Mutational review of an antibody Fv against FlgA

The target was the flagellar basal body P-ring formation protein FlgA from Propionivibrio dicarboxylicus, or possibly one domain of it: MIGVRCLGPANWTVYVQVNISVTGNFLASTRTLPSGTMLTSDDIAVRSGDLTTFPNSILTDPTQAIGKRLRAGIMSGAPLRSDLLVASWAILQGQTVRTVANGSGFSVSSEGKAISNALDGQVVQVRTSSGQIVSGIAKPNGIVDVSH

The starting Fv: VH: EVQLQESGPSLVKPSQTLSLTCSVTGDSVDNLYNSWIRKFPGNKLEYMGYIDQQGDTYYHPSLKSRISITRDTSKNQYYLQLNSVTTEDTATYYCASGDNQVWGAGTTVTVSS VL: DIVLTQSPATLSVTPGDSVSLSCRASQSVGYLLHWYQQKSHESPRLLIKYAKYSLSGIPSRFSGSGSGTDFTLSINSVETEDFGMYFCQQTFNPPQTFGGGTKLEIK

The two are predicted to dock like this:
Amino acid sequence: MIGVRCLGPANWTVYVQVNISVTGNFLASTRTLPSGTMLTSDDIAVRSGDLTTFPNSILTDPTQAIGKRLRAGIMSGAPLRSDLLVASWAILQGQTVRTVANGSGFSVSSEGKAISNALDGQVVQVRTSSGQIVSGIAKPNGIVDVSH
Amino acid sequence: EVQLQESGPSLVKPSQTLSLTCSVTGDSVDNLYNSWIRKFPGNKLEYMGYIDQQGDTYYHPSLKSRISITRDTSKNQYYLQLNSVTTEDTATYYCASGDNQVWGAGTTVTVSS
Amino acid sequence: DIVLTQSPATLSVTPGDSVSLSCRASQSVGYLLHWYQQKSHESPRLLIKYAKYSLSGIPSRFSGSGSGTDFTLSINSVETEDFGMYFCQQTFNPPQTFGGGTKLEIK
């Protein structure tokens, strides 16, 4: 709806019905995907359509979806939304991790349990076997970098 | 796992309709994003169109007046129909599915009197 | 229509060489650029989607890079089965278009 107003010598307003559509790209699945699936490029197609018909959480960039997990199953051809995705954690709470301190020409490591979930590059706290808590940077493959 | 095979005539006369079938195995045609692509002499590829999982179609603008892509779930096939062909429609025709991840072997169609 | 220009048109190499194939778009396509291989008497094979993501089963010697208008397909240590045609495709703006191809051939 767009209002058109005349401000004089007669004051009136008229409303004109306007249909707005925005054609753009969005992501949809290439196949039926179960809950928990880690999305790969194989799973994602880009389709064109009227973006005004989709929720604001619709994904439009394949790099926003690849590497994420589905929190719920979806049917083949279903639009991908950000609310359906969970970031893949580098470290999970309770995970046995290897704390690593790197020096010039050497590496020292020990085991511990992660206290929280952490993404790659986030700080995570680890409880060592002695009960001490150390902080480090979460890395893939169960590694926590505690170097200064 | 998904396999595709094109079938149809190898020779079509000008002004006739070219009709091709893509037979699909390994998944339902309704679960696939199904396309037709052709390769002209001289290695030029043209994306002709698709039918998606909802049955919605897209056609190349230059073909829109004479192309139709349809499917039949009971036979697990999808189809290309191209009306009013000319010698410029001579090409190898491919079906492709799963967002072009799986291709048929291709079928060469010559348009000639 | 978005024009994709591939270069070189022909690339002659010895097995074991590493090579790069170029695809340039007439306007930005973001990451919506894909790479195909087609060997003699075969159908096209999708190698790389979205500029840089290899499909399942594609050898790790194939990699893609770039965004916008300039894209590269790299083959590290070419093998004898790699010879054939390589095409890029954009899906950013209809009609979807392909490049003219690069022929990779044995020296």

Heavy and light chain residues carry the prefixes H: and L:, and unprefixed residues belong to the target. Numbering runs sequentially along each chain, without an antibody numbering scheme. All structures and effects on binding were computed, and none has been checked by experiment.

The site centered on a short helical stretch containing Ser41 and Asp42 and the strand from Ile44 to Arg47. In the starting model, the light chain, chiefly CDR-L2, covered much of this segment and reached Pro62, Thr63 and Ile66. The heavy chain met Asp42, Ala45, Arg47 and the Ser76–Gly77 loop. Each round was built on and compared with the working design, the best one up to that point.

1. H:D56K/T57I/G98R changed two CDR-H2 positions and one in CDR-H3, none of which had a steady target contact. The combination was predicted to be beneficial and became the working design. H:Lys56 hydrogen-bonded to the Ser48 backbone, H:Arg98 grazed Thr30 and Arg31, and H:Ile57 made no lasting contact. Longer side chains may have extended the interface, but no single mutation could be credited.

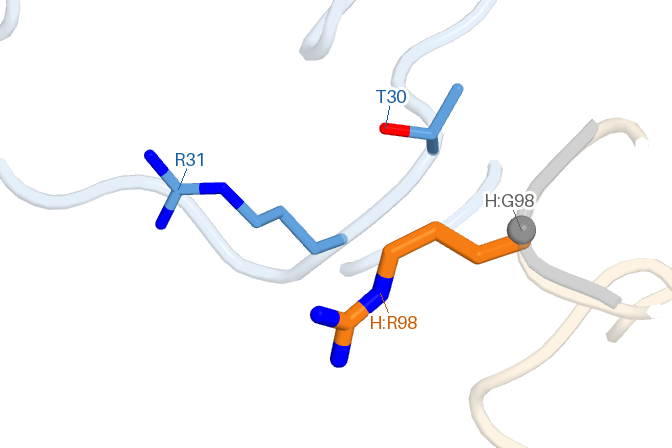
H:G98R beside Thr30 and Arg31, with the old side chain gray, the new one orange and target residues blue, as in all the close-ups. Each close-up shows one of several predicted models, with close polar atoms joined by dashes; the text follows the consensus of the predictions, so the two can differ.

2. H:Q54Y replaced a CDR-H2 glutamine that only brushed Ser76 and Gly77. It was predicted to be neutral and was not kept. The tyrosine packed against Gly77 and hydrogen-bonded to its backbone, but added contact at this edge apparently counted for little.

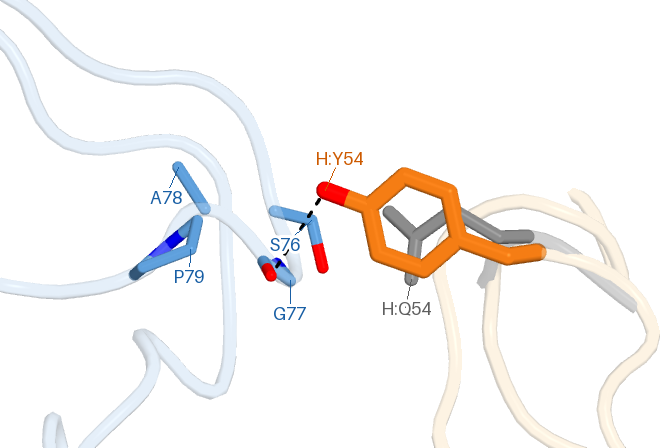
H:Q54Y with Ser76, Gly77, Ala78 and Pro79.

3. L:L55F enlarged a CDR-L2 leucine that rested against Asp42. The variant performed on a par with the working design in silico and was set aside. Phenylalanine kept that contact, while L:Tyr53 lost touch with Thr63. A larger hydrophobic group probably had little to gain beside an aspartate.

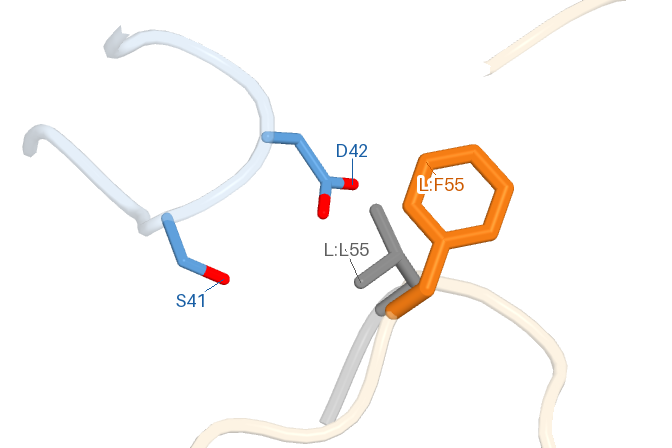
L:L55F near Ser41 and Asp42.

4. H:Q53L/I57T/Q101A altered two glutamines and reverted the noncontacting H:Ile57. H:Gln53 in CDR-H2 had hydrogen-bonded to Ser76 and packed on Ser76 and Gly77, while H:Gln101 in CDR-H3 had lain against Asp42 and bonded to its backbone. The set was predicted to be strongly deleterious and was dropped. Leucine kept the packing without the hydrogen bond, and neither H:Thr57 nor H:Ala101 held the target. L:Leu55 and L:Ser56 also lost Asp42. Weakening two separate polar anchors was the likely cost, though their shares were unresolved.

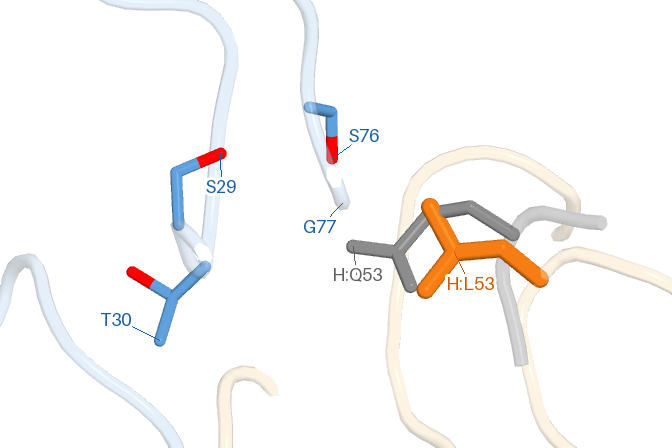
H:Q53L with Ser29, Thr30, Ser76 and Gly77.

5. H:D99N removed the charge from a CDR-H3 aspartate that packed on Ala45. The predicted effect was neutral, and the aspartate stayed. Asparagine made the same contact. Elsewhere, H:Arg98 settled against Arg31, L:Tyr31 bonded to the Thr60 backbone and L:Tyr50 gained Ala45. However, L:Tyr50 lost Ser41 and its hydrogen bond to Ile44, and L:Leu32 left Pro62. These shifts may have canceled out.

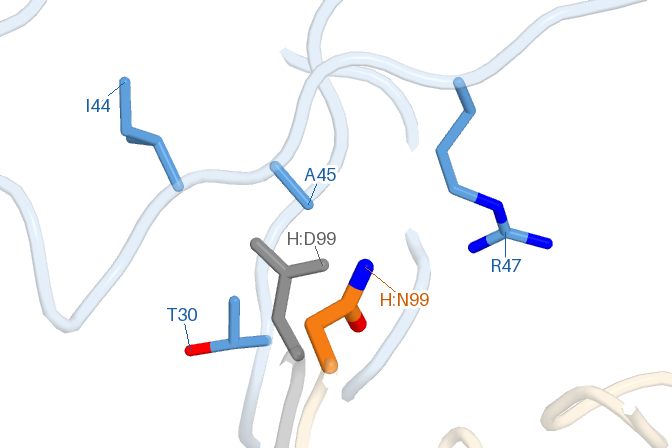
H:D99N among Thr30, Ile44, Ala45 and Arg47.

6. H:Y33T shortened a CDR-H1 tyrosine lying against Ala45 and Arg47. It made no appreciable difference in silico and was not adopted. Threonine packed on Arg47 and hydrogen-bonded to it, and the L:Ser54 backbone gained a bond to Ser41. The ring therefore seemed dispensable when a small polar side chain could still engage the arginine.

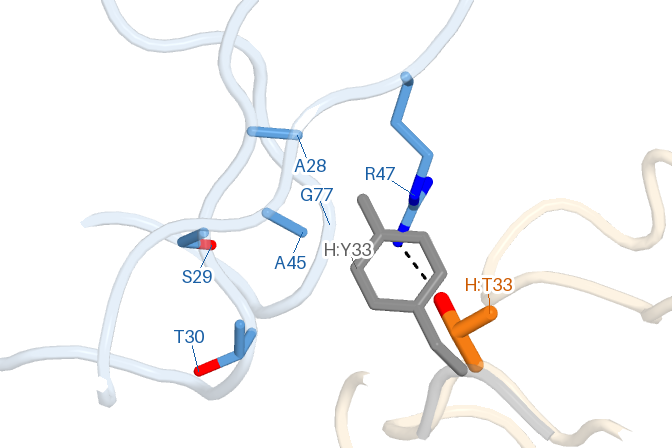
H:Y33T with Ala28, Ser29, Thr30, Ala45, Arg47 and Gly77.

7. H:Q53N took one methylene from the glutamine that bonded to Ser76 and packed on Ser76 and Gly77. The variant underperformed in silico and was discarded. Asparagine bonded to the Ser76 backbone but lost the packing, and new contacts from H:Tyr33 to Gly77 and L:Ser54 to Ser41 did not compensate. The amide probably needed glutamine's reach to bond and lie along the loop at once.

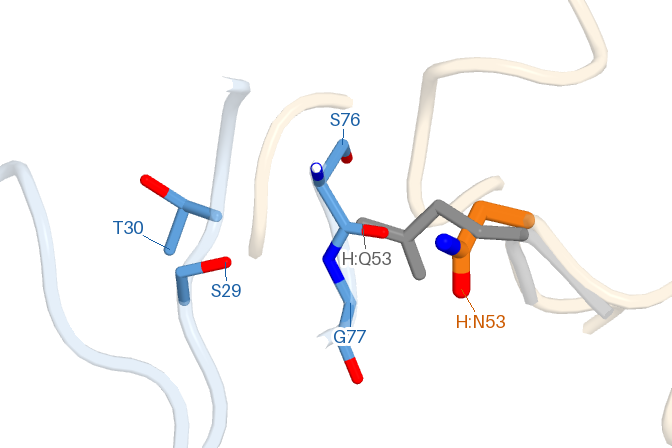
H:Q53N with Ser29, Thr30, Ser76 and Gly77.

8. L:G30E put an acidic side chain at a CDR-L1 position with no steady target contact. It outperformed the working design in silico and was carried forward. The glutamate itself only skimmed Asn25. L:Tyr31 bonded to the Thr60 backbone, and L:Tyr50 gained packing on Ala45 and a bond to the Val46 backbone. Contacts from H:Asp99 to Ala45, L:Leu32 to Pro62 and L:Tyr50 to Ser41 disappeared. Replacing a flexible glycine may have steadied the loop, but similar shifts had been neutral in round 5, so the contacts did not fully explain the gain.

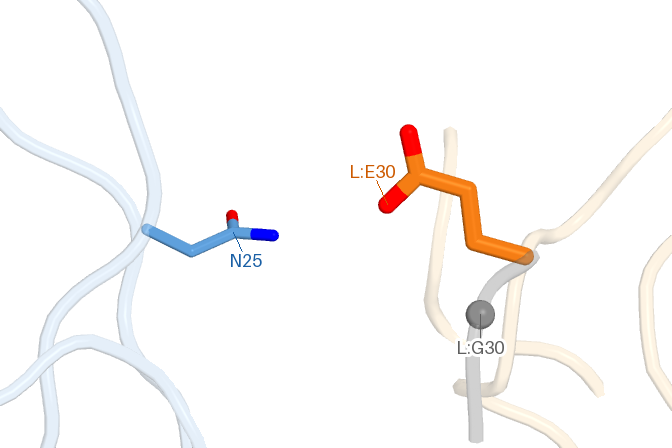
L:G30E beside Asn25.

9. H:Y33R substituted arginine for the tyrosine that packed on Arg47. This was predicted to be highly deleterious and was rejected. No reliable binding pose emerged. Since threonine had been tolerated, a long, positive side chain facing Arg47 was a likelier cause than loss of the ring.

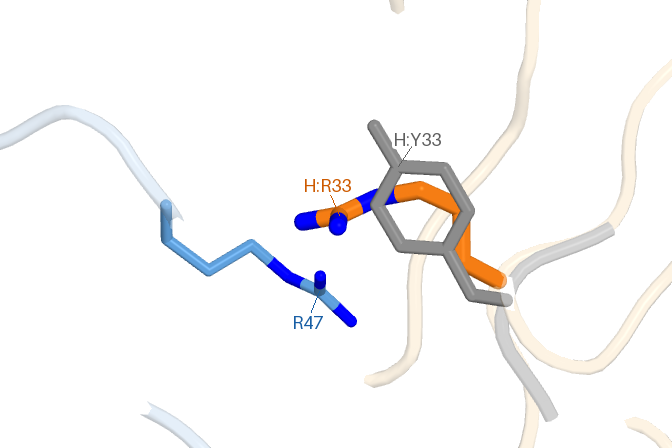
H:Y33R near Arg47, overlaid on the working design's pose.

10. H:R98Y with L:Y53V/L55Y changed both chains. H:Arg98 had packed on Arg31 despite their like charges, L:Tyr53 in CDR-L2 had covered Ser41, Pro62 and Ile66, and L:Leu55 had touched Asp42. The variant underperformed by a wide margin in silico and was abandoned. It could not be placed on the target with confidence. Valine may have been too short to span the patch under L:Tyr53, although either new tyrosine could have contributed.

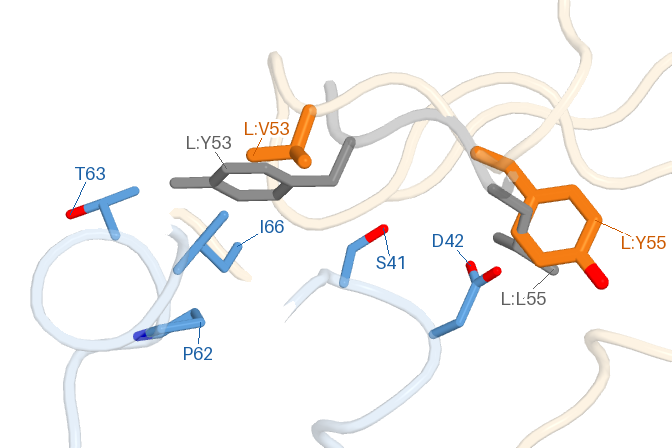
L:Y53V/L55Y with Ser41, Asp42, Pro62, Thr63 and Ile66.

11. H:Q53L/Q101A with L:P94D again replaced the glutamines holding Ser76–Gly77 and Asp42, along with a CDR-L3 proline that had no steady contact. The result was predicted to be deleterious, and the working design stood. Leucine packed only on Gly77, and neither H:Ala101 nor L:Asp94 engaged the target. H:Tyr33 gained a bond to Arg47 and H:Asp99 regained Ala45. As in round 4, the lost glutamine hydrogen bonds were the common suspect.

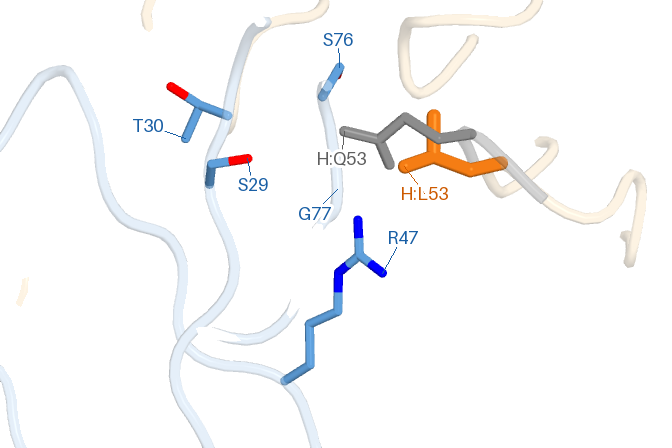
H:Q53L with Ser29, Thr30, Arg47, Ser76 and Gly77.

12. H:R98G with L:E30R/Q96R removed the arginine lying on Arg31, reversed the charge skimming Asn25 and replaced a noncontacting CDR-L3 glutamine. The variant underperformed in silico and was not retained. H:Gly98 and L:Arg30 made no stable contact, while L:Arg96 bonded to the Val46 backbone but sat close to Arg47. L:Tyr31 lost Thr60 and Pro62, L:Tyr50 lost Ala45, and the contacts given up in round 8 returned. Repulsion from Arg47 and the undoing of earlier mutations were both plausible causes.

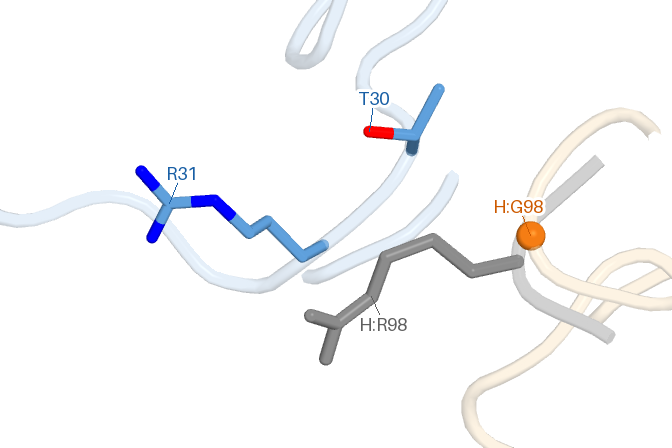
H:R98G beside Thr30 and Arg31.

13. L:Y50N replaced a CDR-L2 tyrosine that packed across Ile44, Ala45, Val46 and Pro62 and bonded to the Val46 backbone. The mutation was predicted to be severely deleterious, so tyrosine remained. The model no longer settled on a trustworthy pose. A small amide presumably could not cover this hydrophobic surface while also reaching the backbone.

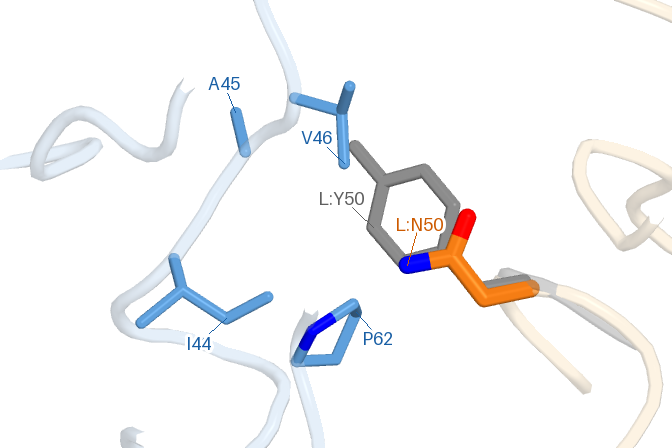
L:Y50N with Ile44, Ala45, Val46 and Pro62, overlaid on the working design's pose.

14. H:Q54K put a positive charge in place of the glutamine brushing Ser76 and Gly77. It was predicted to be neutral and went no further. Lysine made no steady contact. With round 2, this suggested a permissive position where gaining or losing contact mattered little.

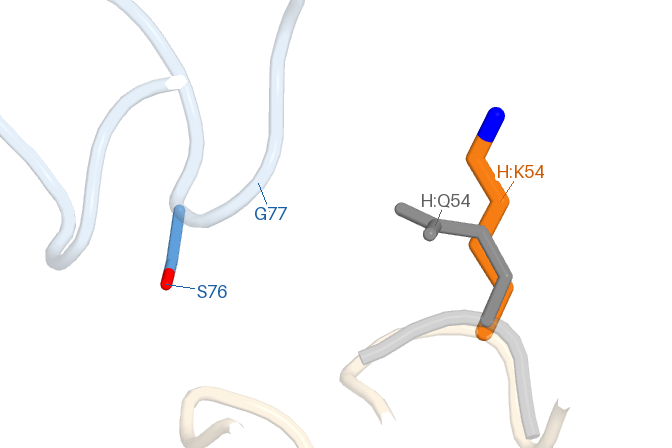
H:Q54K near Ser76 and Gly77.

15. H:Y33F/D99T with L:Y53W altered H:Tyr33 on Arg47, L:Tyr53 on Ser41, Pro62 and Ile66, and H:Asp99, which by then packed on Thr30 and formed a salt bridge with Arg47. The variant fell far short of the working design in silico and was dropped. Its pose was too uncertain to read contacts from. Loss of the salt bridge or crowding by tryptophan could have been responsible. The neutral H:D99N result did not settle this, because it came from a design without that bridge.

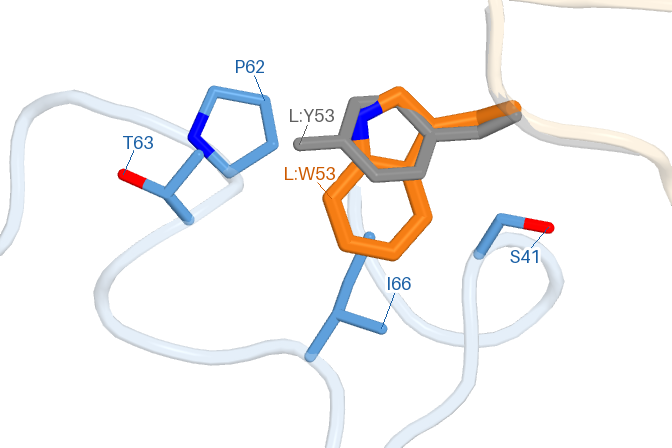
L:Y53W with Ser41, Pro62, Thr63 and Ile66, overlaid on the working design's pose.

16. L:Y31K/Y53F/S54D changed three light chain contacts. L:Tyr31 in CDR-L1 had bonded to the Thr60 backbone and packed on Pro62, L:Tyr53 had covered Ser41, Pro62 and Ile66, and the L:Ser54 backbone had bonded to Ser41. The set was predicted to be strongly deleterious and was rejected. No dependable pose was found. Phenylalanine was the mildest change chemically, so losing the ring at L:31 or adding an acid in the vicinity of Asp42 may have mattered more, but none was tested alone.

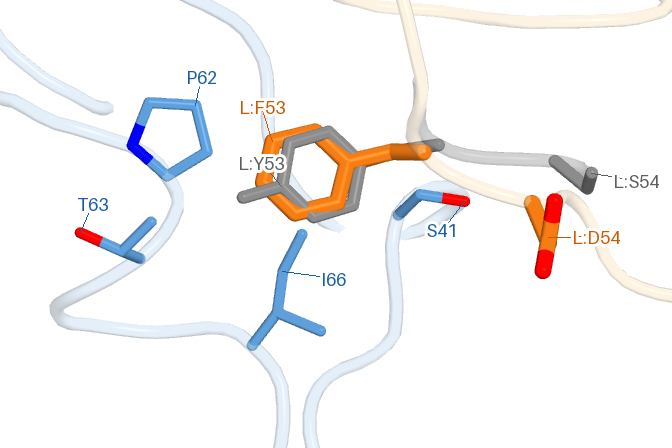
L:Y53F/S54D with Ser41, Pro62, Thr63 and Ile66, overlaid on the working design's pose.

17. H:Q53S put serine in place of the glutamine that bonded to Ser76 and lay against Ser76 and Gly77. It underperformed sharply in silico and was not kept. Serine touched Ser76 and bonded to its backbone but did not reach Gly77. L:Tyr50 lost Ala45 and L:Tyr53 lost Pro62, while H:Asp99 regained Ala45 and L:Tyr50 its bond to Ile44. As with asparagine, a hydrogen bond from a shorter side chain seemed insufficient.

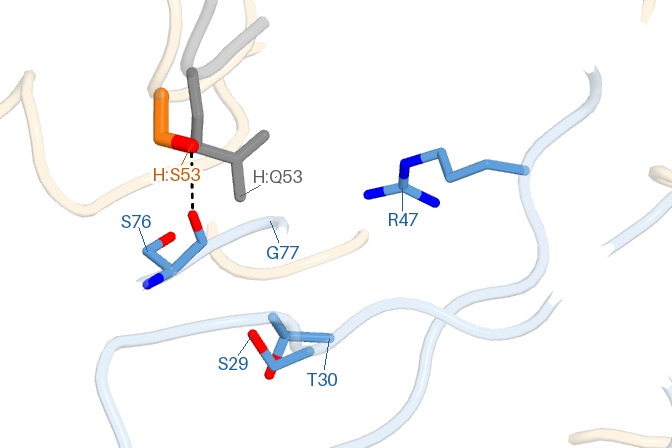
H:Q53S with Ser29, Thr30, Arg47, Ser76 and Gly77.

The best design was the one from round 8, carrying H:D56K/T57I/G98R and L:G30E. It far outperformed the starting Fv in silico, and its interface was modeled with confidence.

The final sequence: VH: EVQLQESGPSLVKPSQTLSLTCSVTGDSVDNLYNSWIRKFPGNKLEYMGYIDQQGKIYYHPSLKSRISITRDTSKNQYYLQLNSVTTEDTATYYCASRDNQVWGAGTTVTVSS VL: DIVLTQSPATLSVTPGDSVSLSCRASQSVEYLLHWYQQKSHESPRLLIKYAKYSLSGIPSRFSGSGSGTDFTLSINSVETEDFGMYFCQQTFNPPQTFGGGTKLEIK

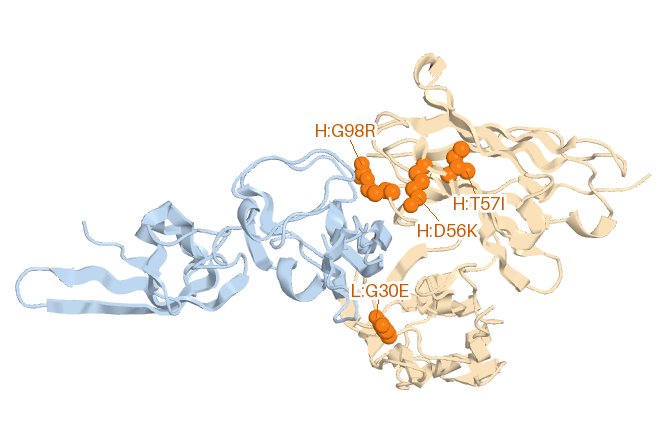
The final complex, with the target pale blue, the binder pale orange and side chains that differ from the start as orange spheres.

The predictions favored a binder that covered the hydrophobic surface from Ile44 through Val46 to Pro62 with an aromatic ring and hydrogen-bonded to the exposed backbone. L:Tyr50 did both, with L:Lys49 bonding to the Ser41 and Ile44 backbones and L:Tyr31 and L:Tyr53 flanking Pro62. At Ser76–Gly77, they favored the length and polarity of H:Gln53 over shorter side chains. Asp42 was held by H:Gln101 and L:Ser56, and Arg47 by H:Asp99 and an uncharged residue at H:33, either tyrosine or threonine. The evidence for L:Tyr31, L:Tyr53, H:Gln101 and the H:Asp99 salt bridge came only from combined mutations, and L:Lys49 and L:Ser56 were never varied.

The predicted gains came from positions that initially made no steady contact, which argued for keeping the four accepted mutations, while H:54 and L:55 tolerated the substitutions tried. The changes to avoid, by these predictions, were shrinking L:Tyr50 or H:Gln53, removing the H:Gln53 and H:Gln101 amides together, and placing a positive charge against Arg47.